A tyrosine, set on a strand among acidic and hydrophobic neighbours, is the landmark of this site on a TOBE domain protein from Ruminococcus. The binder is a helical minibinder of 76 residues. Every structure and binding verdict here comes from computation, with no experiment behind it.

Target: MNVFLTDVKEVNGSTIVTARNGLGKVCGIWHFDEAPIKDGTYGIEFTFGGNEDTDITEIAVVEGKRASFSTDGTTDTFTAVCEDIEEDGDGAVLYLRFSPDGLEMLAVSERGRINIGDMVRFSFPCEKVGIYPY

Starting binder: MSFRELVREFLRALPKHVSLRFRRIQYIARQELRGVPLSDEEFMEIVAREAEKEFNREELRAFRKEFRKFMRELLQ

A model of the two together, with the target as the first chain:
Amino acid sequence: MNVFLTDVKEVNGSTIVTARNGLGKVCGIWHFDEAPIKDGTYGIEFTFGGNEDTDITEIAVVEGKRASFSTDGTTDTFTAVCEDIEEDGDGAVLYLRFSPDGLEMLAVSERGRINIGDMVRFSFPCEKVGIYPY
Amino acid sequence: MSFRELVREFLRALPKHVSLRFRRIQYIARQELRGVPLSDEEFMEIVAREAEKEFNREELRAFRKEFRKFMRELLQ
């Protein structure tokens, strides 16, 4: 998905960016060899949970059909449609649709009670949200 | 071992963020190439070419190591 970078800062050796688009605002760790440019526009992909599977109890099934994301500068909250589910051993990968060009992956430790078509919501500290430009 | 099992083992051998990003591209490619007659190896080569465009240097190294192993096993 495309985003506009509103802030870039260095925190403890990591590059933290704040980005926005029509879905809302997000804050996360910049993962690219080139430095991010404030007020730049980038195609990006998210990662969640810093290479760890997310506990299913941390994911809520919510009402509504509108995807979004928001940040308070410390914690990001994401809301998206679970478009598909791929089970993988005891765990699963949720295929989360934010927009026509915004498909993101969430690895979970178990499927739990999530079904295809559910709107799901989850949160992570900004340092557990990776931002990968493409 | 089946194609599906080989793919699962390949994806499990990758760093989680690389694996998830490859799964995203594979999912999109499966939809875009619906109805195109492709062998399993032809399909995976297309997905791999698209995935490499998104990976940085470190990710490419990890990906290529495991993808070459996967392709050797697939073609046996």

The binder's second helix lies across target strands bearing that tyrosine, Y95, along with E45, E83, L103 and M105. Each trial alters the best design so far, called the parent, and is compared with it. Substituted positions always belong to the binder, and the residues they contact belong to the target.

Problem: The first trial changes R to Y at position 21 and Y to R at position 27, both in helix 2. R21 forms a salt bridge with target E45 and rests against Y132. Y27 hydrogen-bonds to E83 and lies against D84, Y95 and L103. Is the binder predicted to bind better?

Solution: No, far worse, and the parent stays. No reliable pose emerges, so the new contacts are unknown. Losing a charge pair and a well-packed ring together may explain it, but the blame cannot be divided.

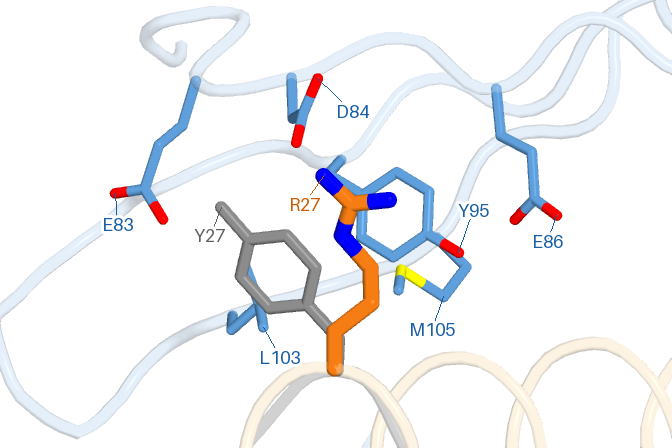
Y to R at position 27, overlaid on the parent's pose near target E83, D84, Y95 and L103, with the old side chain gray, the new one orange and target residues blue. Dashes in these pictures mark polar contacts in a single prediction; the discussion ignores those that don't recur across predictions.

Problem: V7, in helix 1, has no consistent contact with the target. Please say whether V to R at position 7 improves predicted affinity.

Solution: Yes, predicted affinity improves, and this variant becomes the parent. R7 forms a salt bridge with target E86. A long, positive side chain apparently reaches an acid that valine cannot.

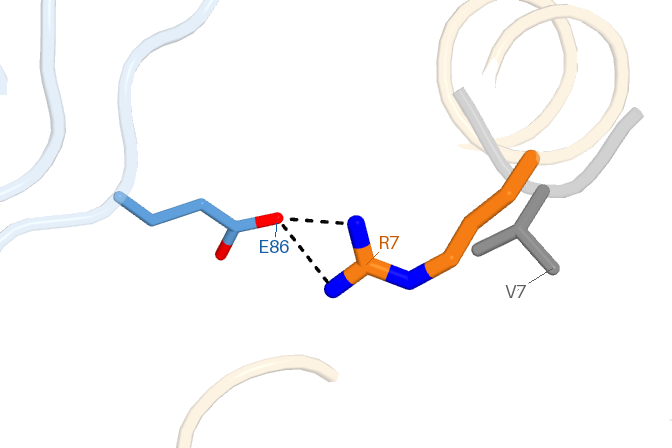
V to R at position 7, with target E86.

Problem: Y27 hydrogen-bonds to target E83 and packs against E83, D84, Y95 and L103. After Y to H at position 27, does the modelled binder attach better?

Solution: No, it is predicted to attach far less well, and the parent stands. H27 keeps the hydrogen bond and most neighbours, losing only the packing against E83, while binder R23 gains contact with Y95. Such modest changes do not explain so large a drop.

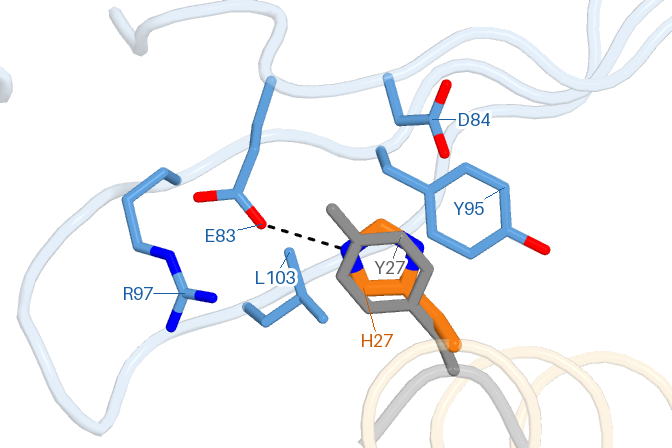
Y to H at position 27, with target E83, D84, Y95 and L103.

Problem: K16, in helix 2, hydrogen-bonds to the backbone of target loop residues G50 and E52 and touches N51. Y27 retains its bond to E83 and its packing. Would a variant with K to R at position 16 and Y to W at position 27 be preferred over the parent?

Solution: No, the parent is predicted to bind better. R16 keeps the loop contacts and adds a salt bridge with D53. W27 packs much as tyrosine does but hydrogen-bonds to D84 instead of E83, and binder L20 loses V93. The bulkier ring may fit less well, though neither substitution is tested alone.

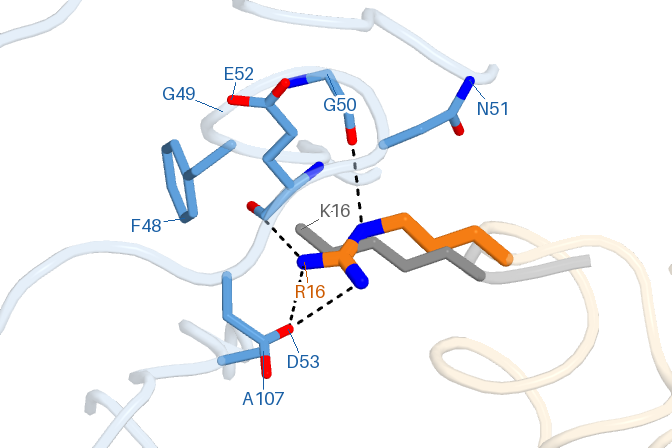
K to R at position 16, with target G50, N51, E52 and D53.

Problem: R24, in helix 2, forms a salt bridge with target E45 and lies along L103 and M105. Classify the predicted effect of R to Y at position 24 on affinity: enhancing, neutral or detrimental?

Solution: Strongly detrimental in the model, so the parent remains. Y24 still touches L103 and M105 but loses E45, and the binder's contacts with V93 and Y134 weaken. Arginine probably suits this spot because its hydrocarbon stem covers the hydrophobic residues while its tip pairs with the acid.

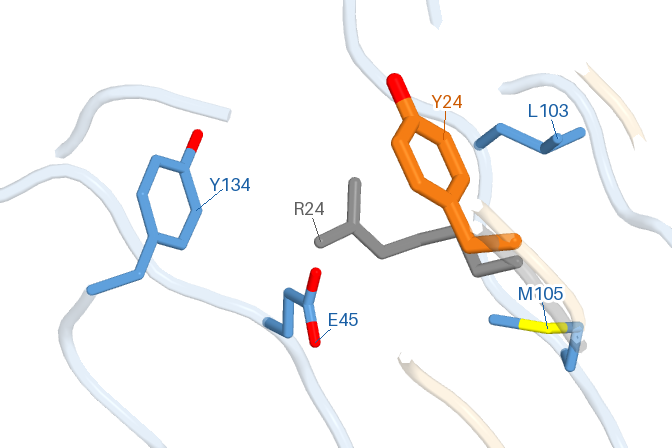
R to Y at position 24, with target E45, L103 and M105.

Problem: R21 lies against target E45 and forms a salt bridge with it. Is R to Y at position 21, on its own, predicted to be affinity-enhancing, affinity-reducing or neutral?

Solution: Affinity-reducing, by prediction, and it is dropped. Y21 still touches E45 but cannot pair with its charge, and binder L20 and R24 lose contact with V93 and L103, respectively. Mere contact with E45 seems a poor replacement for a positive charge.

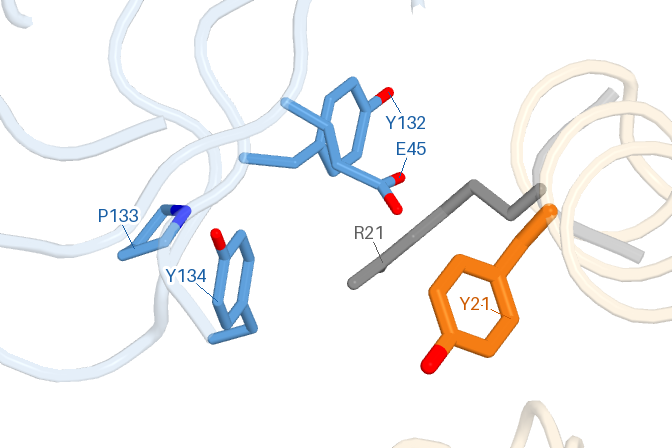
R to Y at position 21, with target E45, Y132 and Y134.

Problem: R24 pairs with target E45 and covers L103 and M105, while Y27 bonds to E83 and packs by Y95. Does the modelled binder bind better with R to Q at position 24 and Y to Q at position 27?

Solution: No, it is predicted to bind far worse, with no dependable pose, and the parent is kept. Glutamine can hydrogen-bond but offers neither a charge nor a ring, and losing both together may leave the helix poorly anchored.

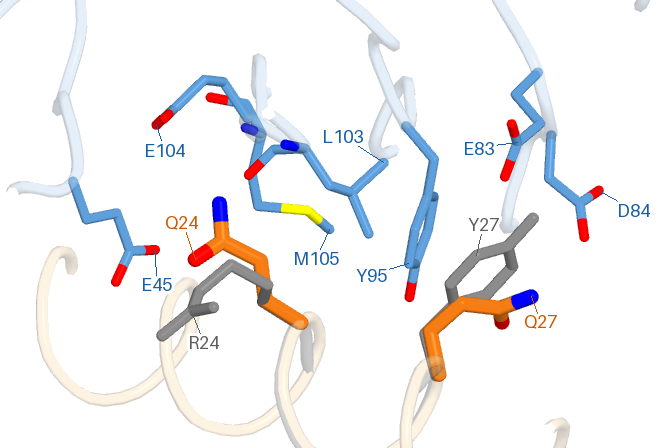
R to Q at position 24 and Y to Q at position 27, overlaid on the parent's pose near target E45, E83, Y95, L103 and M105.

Problem: K16 touches target N51 and bonds to the backbone of G50 and E52. Can you tell whether K to Q at position 16 improves predicted affinity?

Solution: No, predicted affinity is about steady, and the parent keeps its lysine. Q16 retains N51 and the E52 backbone bond, and trades the G50 bond for one to D53. This loop appears content with a neutral hydrogen-bond donor.

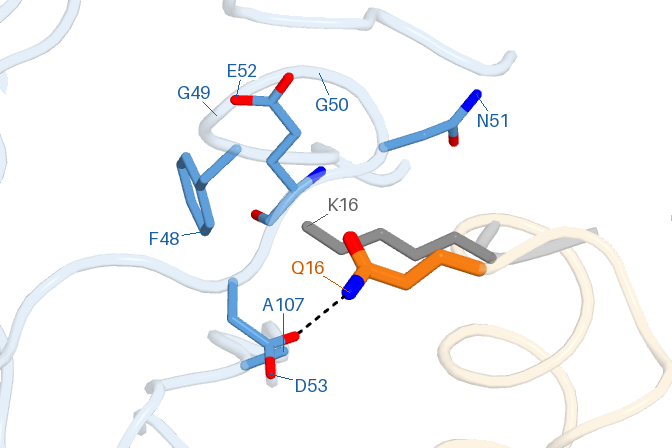
K to Q at position 16, with target G50, N51, E52 and D53.

Problem: H17, in helix 2, rests against target Y132. E54, in helix 3, touches Y134 and sits near the like charge of E45. After H to N at position 17 and E to V at position 54, does the modelled binder attach better?

Solution: Yes, it is predicted to attach better, and both substitutions enter the parent. N17 touches T47 and hydrogen-bonds to N51 and the backbone of G50. V54 keeps the Y134 contact without the negative charge. New loop bonds, relief of repulsion or both could account for the gain.

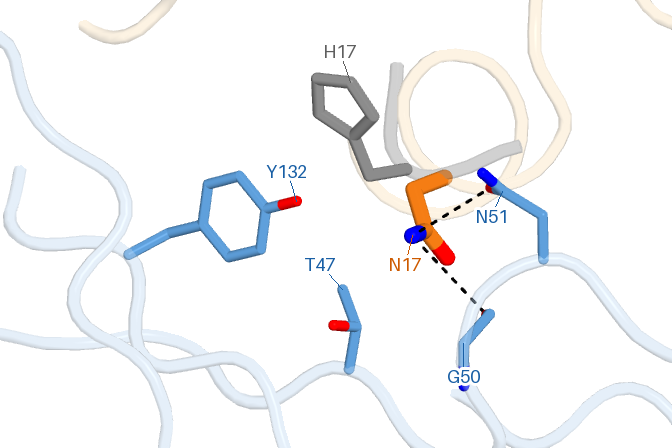
H to N at position 17, with target T47, G50, N51 and Y132.

Problem: In the new parent, Y27 still bonds to target E83 and packs against E83, D84, Y95 and L103. Would Y to H at position 27 be preferred in this background?

Solution: No, the parent is expected to bind better. H27 again keeps the E83 hydrogen bond without packing against that residue, and binder N17 loses T47. The smaller ring may fill this site less completely in the present pose.

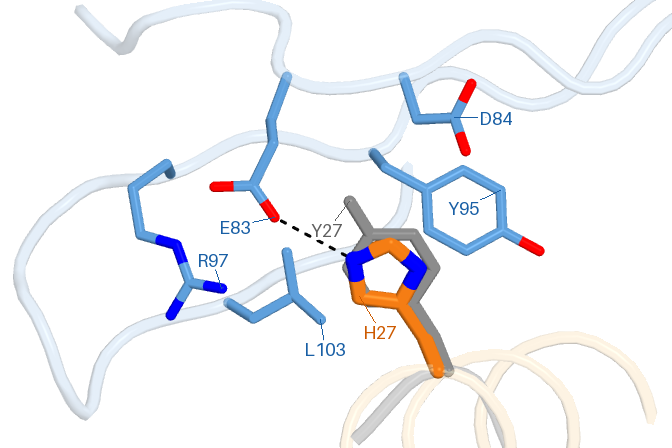
Y to H at position 27, with target E83, D84, Y95 and L103.

Problem: Y27 spans target E83, D84, Y95 and L103. Is the predicted effect of Y to S at position 27 enhancing, neutral or detrimental?

Solution: Detrimental in the model, so tyrosine stays. S27 touches only Y95. Serine has a hydroxyl, but is presumably too short to reach E83 or cover L103.

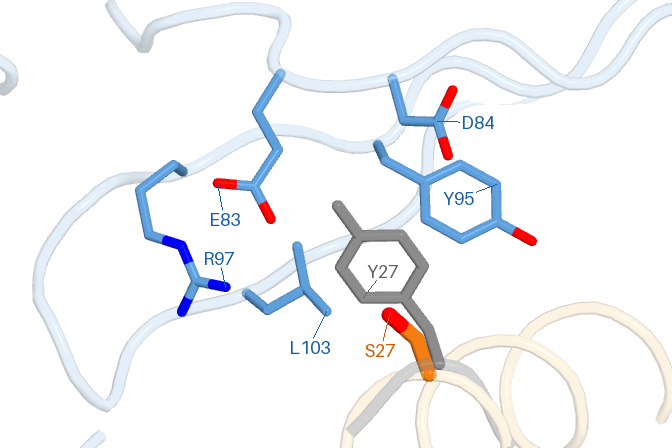
Y to S at position 27, with target E83, D84, Y95 and L103.

Problem: R23, in helix 2, forms salt bridges with target E86 and D88 and touches V93. R57, in helix 4, only grazes target D33. Classify a variant with R to Y at position 23 and R to Q at position 57 as affinity-enhancing, affinity-reducing or neutral in the model.

Solution: It is predicted to reduce affinity sharply, and is set aside. Y23 lies against E86 and V93 without either salt bridge, Q57 makes no lasting contact, and packing against T47, L103 and Y134 is lost elsewhere. The missing bridges are the likelier cause, though position 57 is not ruled out.

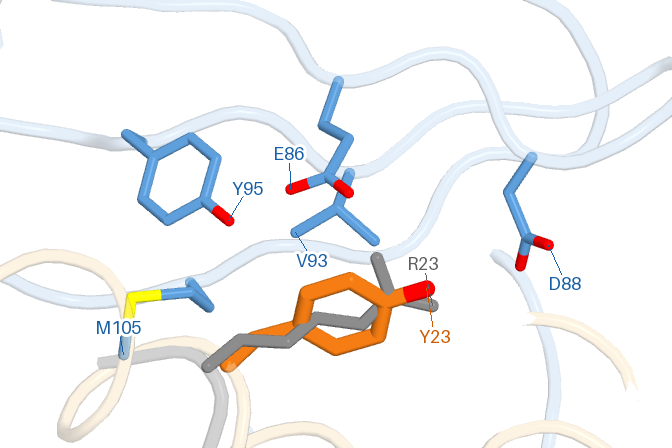
R to Y at position 23, with target E86, D88 and V93.

Problem: Y27 both packs against the target and hydrogen-bonds to E83. Is binding predicted to be better with Y to F at position 27?

Solution: No, the prediction is worse, and the parent holds. F27 keeps all the ring's packing partners but loses the E83 bond, and binder N17 loses T47. Since only a hydroxyl is removed, that hydrogen bond probably contributes.

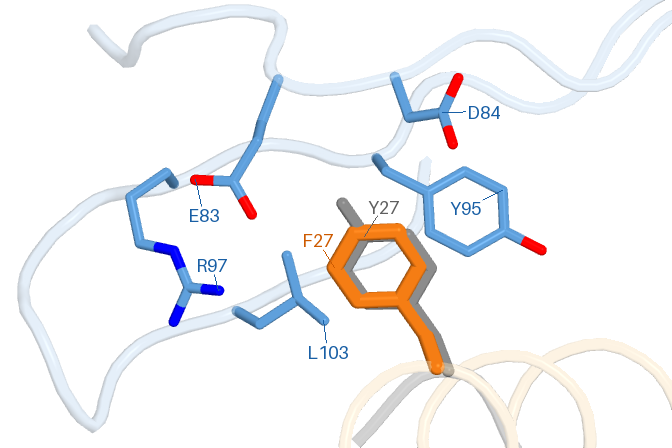
Y to F at position 27, with target E83, D84, Y95 and L103.

Problem: L20, in helix 2, packs against target V93, M105 and A107, and Y27 bonds to E83 beside Y95. Please judge whether L to N at position 20 with Y to H at position 27 improves predicted affinity.

Solution: Yes, predicted affinity improves, and the pair is carried forward. N20 touches only M105, while H27 keeps the E83 bond and contacts D84, Y95 and L103. The pose shifts: binder R8 reaches D88 and G89, and R12 pairs with D53, although K16 loses N51 and D53 and N17 loses T47.

Histidine alone fares worse on this same parent, so N20 makes the difference in its company, perhaps by letting the binder settle with helix 1 more engaged. N20 is never tested with Y27.

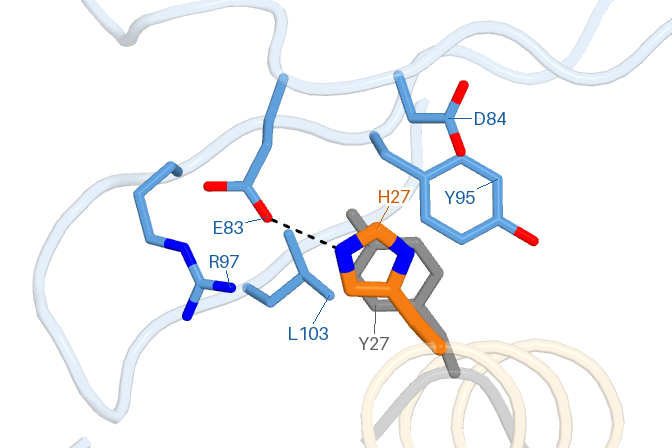
Y to H at position 27, with target E83, D84, Y95 and L103.

Problem: R21 retains its salt bridge with target E45 in the shifted pose. After R to F at position 21, does the modelled binder attach better?

Solution: No, it is predicted to attach far less well, and arginine stays. F21 scarcely reaches E45, and binder R23 packs less against E86. As with tyrosine, an uncharged ring seems unable to replace the charge pair.

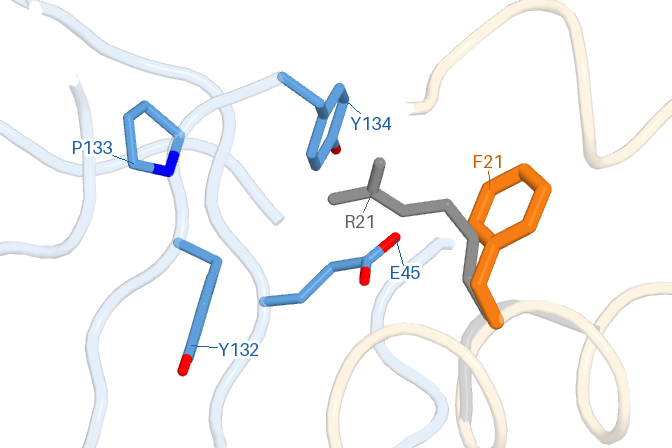
R to F at position 21, with target E45, Y132 and Y134.

Problem: R23 now pairs with target E86 and lies across V93, Y95 and M105. R24 pairs with E45 and E104, touches M105 and bonds to the backbone of L103. Would R to W at position 23 with R to N at position 24 be preferred over the parent?

Solution: No, the parent is predicted to bind far better, and the variant finds no trustworthy pose. Removing two positive charges from this acidic surface is a plausible cause, but their separate effects are unknown.

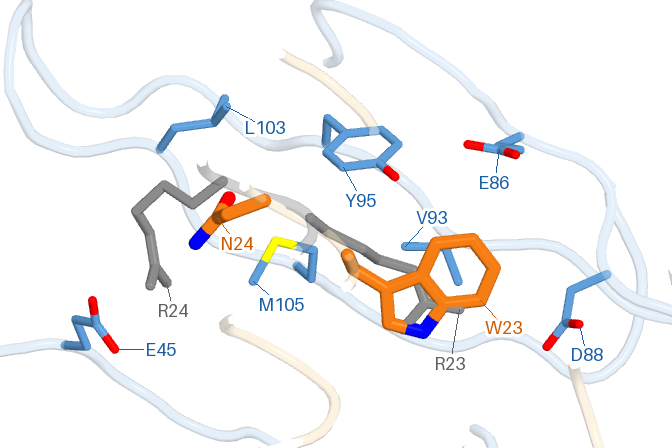
R to W at position 23 and R to N at position 24, with target E45, E86, V93, Y95, L103 and M105.

The best design overall carries R7, N17, N20, H27 and V54. It has a confidently modelled interface and is predicted to bind far better than the starting binder.

Final binder: MSFRELRREFLRALPKNVSNRFRRIQHIARQELRGVPLSDEEFMEIVAREAEKVFNREELRAFRKEFRKFMRELLQ

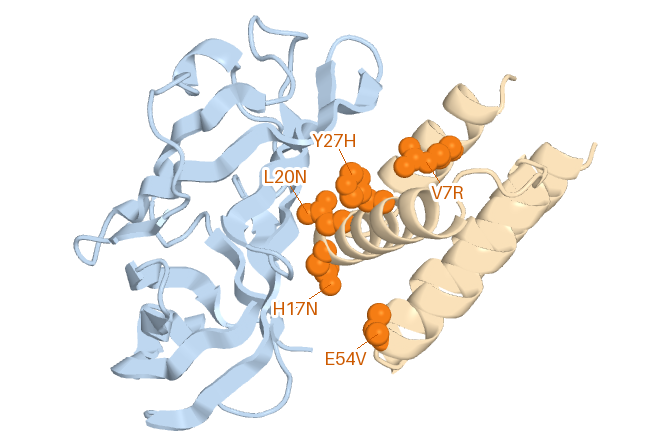
The final complex, with the target pale blue, the binder pale orange and side chains that differ from the start as orange spheres.

For this target, the predictions favor long, positive side chains facing the acidic strands. Binder R21 and R24 pair with target E45, and R7 and R23 with E86, while R23 and R24 also cover the hydrophobic surface around M105. R8 and R12 add bridges to D88 and D53, though neither position is varied.

At position 27, they favor a ring that packs by target Y95 and L103 and hydrogen-bonds to E83: tyrosine alongside L20, or histidine alongside N20. Hydrogen-bond donors suit the target loop, with lysine and glutamine about equal at position 16. N17 and a neutral V54 are favored as a pair.

The predictions argue against aromatic or neutral replacements for the arginines at 21, 23 and 24, although position 23 is changed only alongside other substitutions. They also disfavor a side chain at 27 that is too short or unable to bond to E83, and histidine there while L20 remains.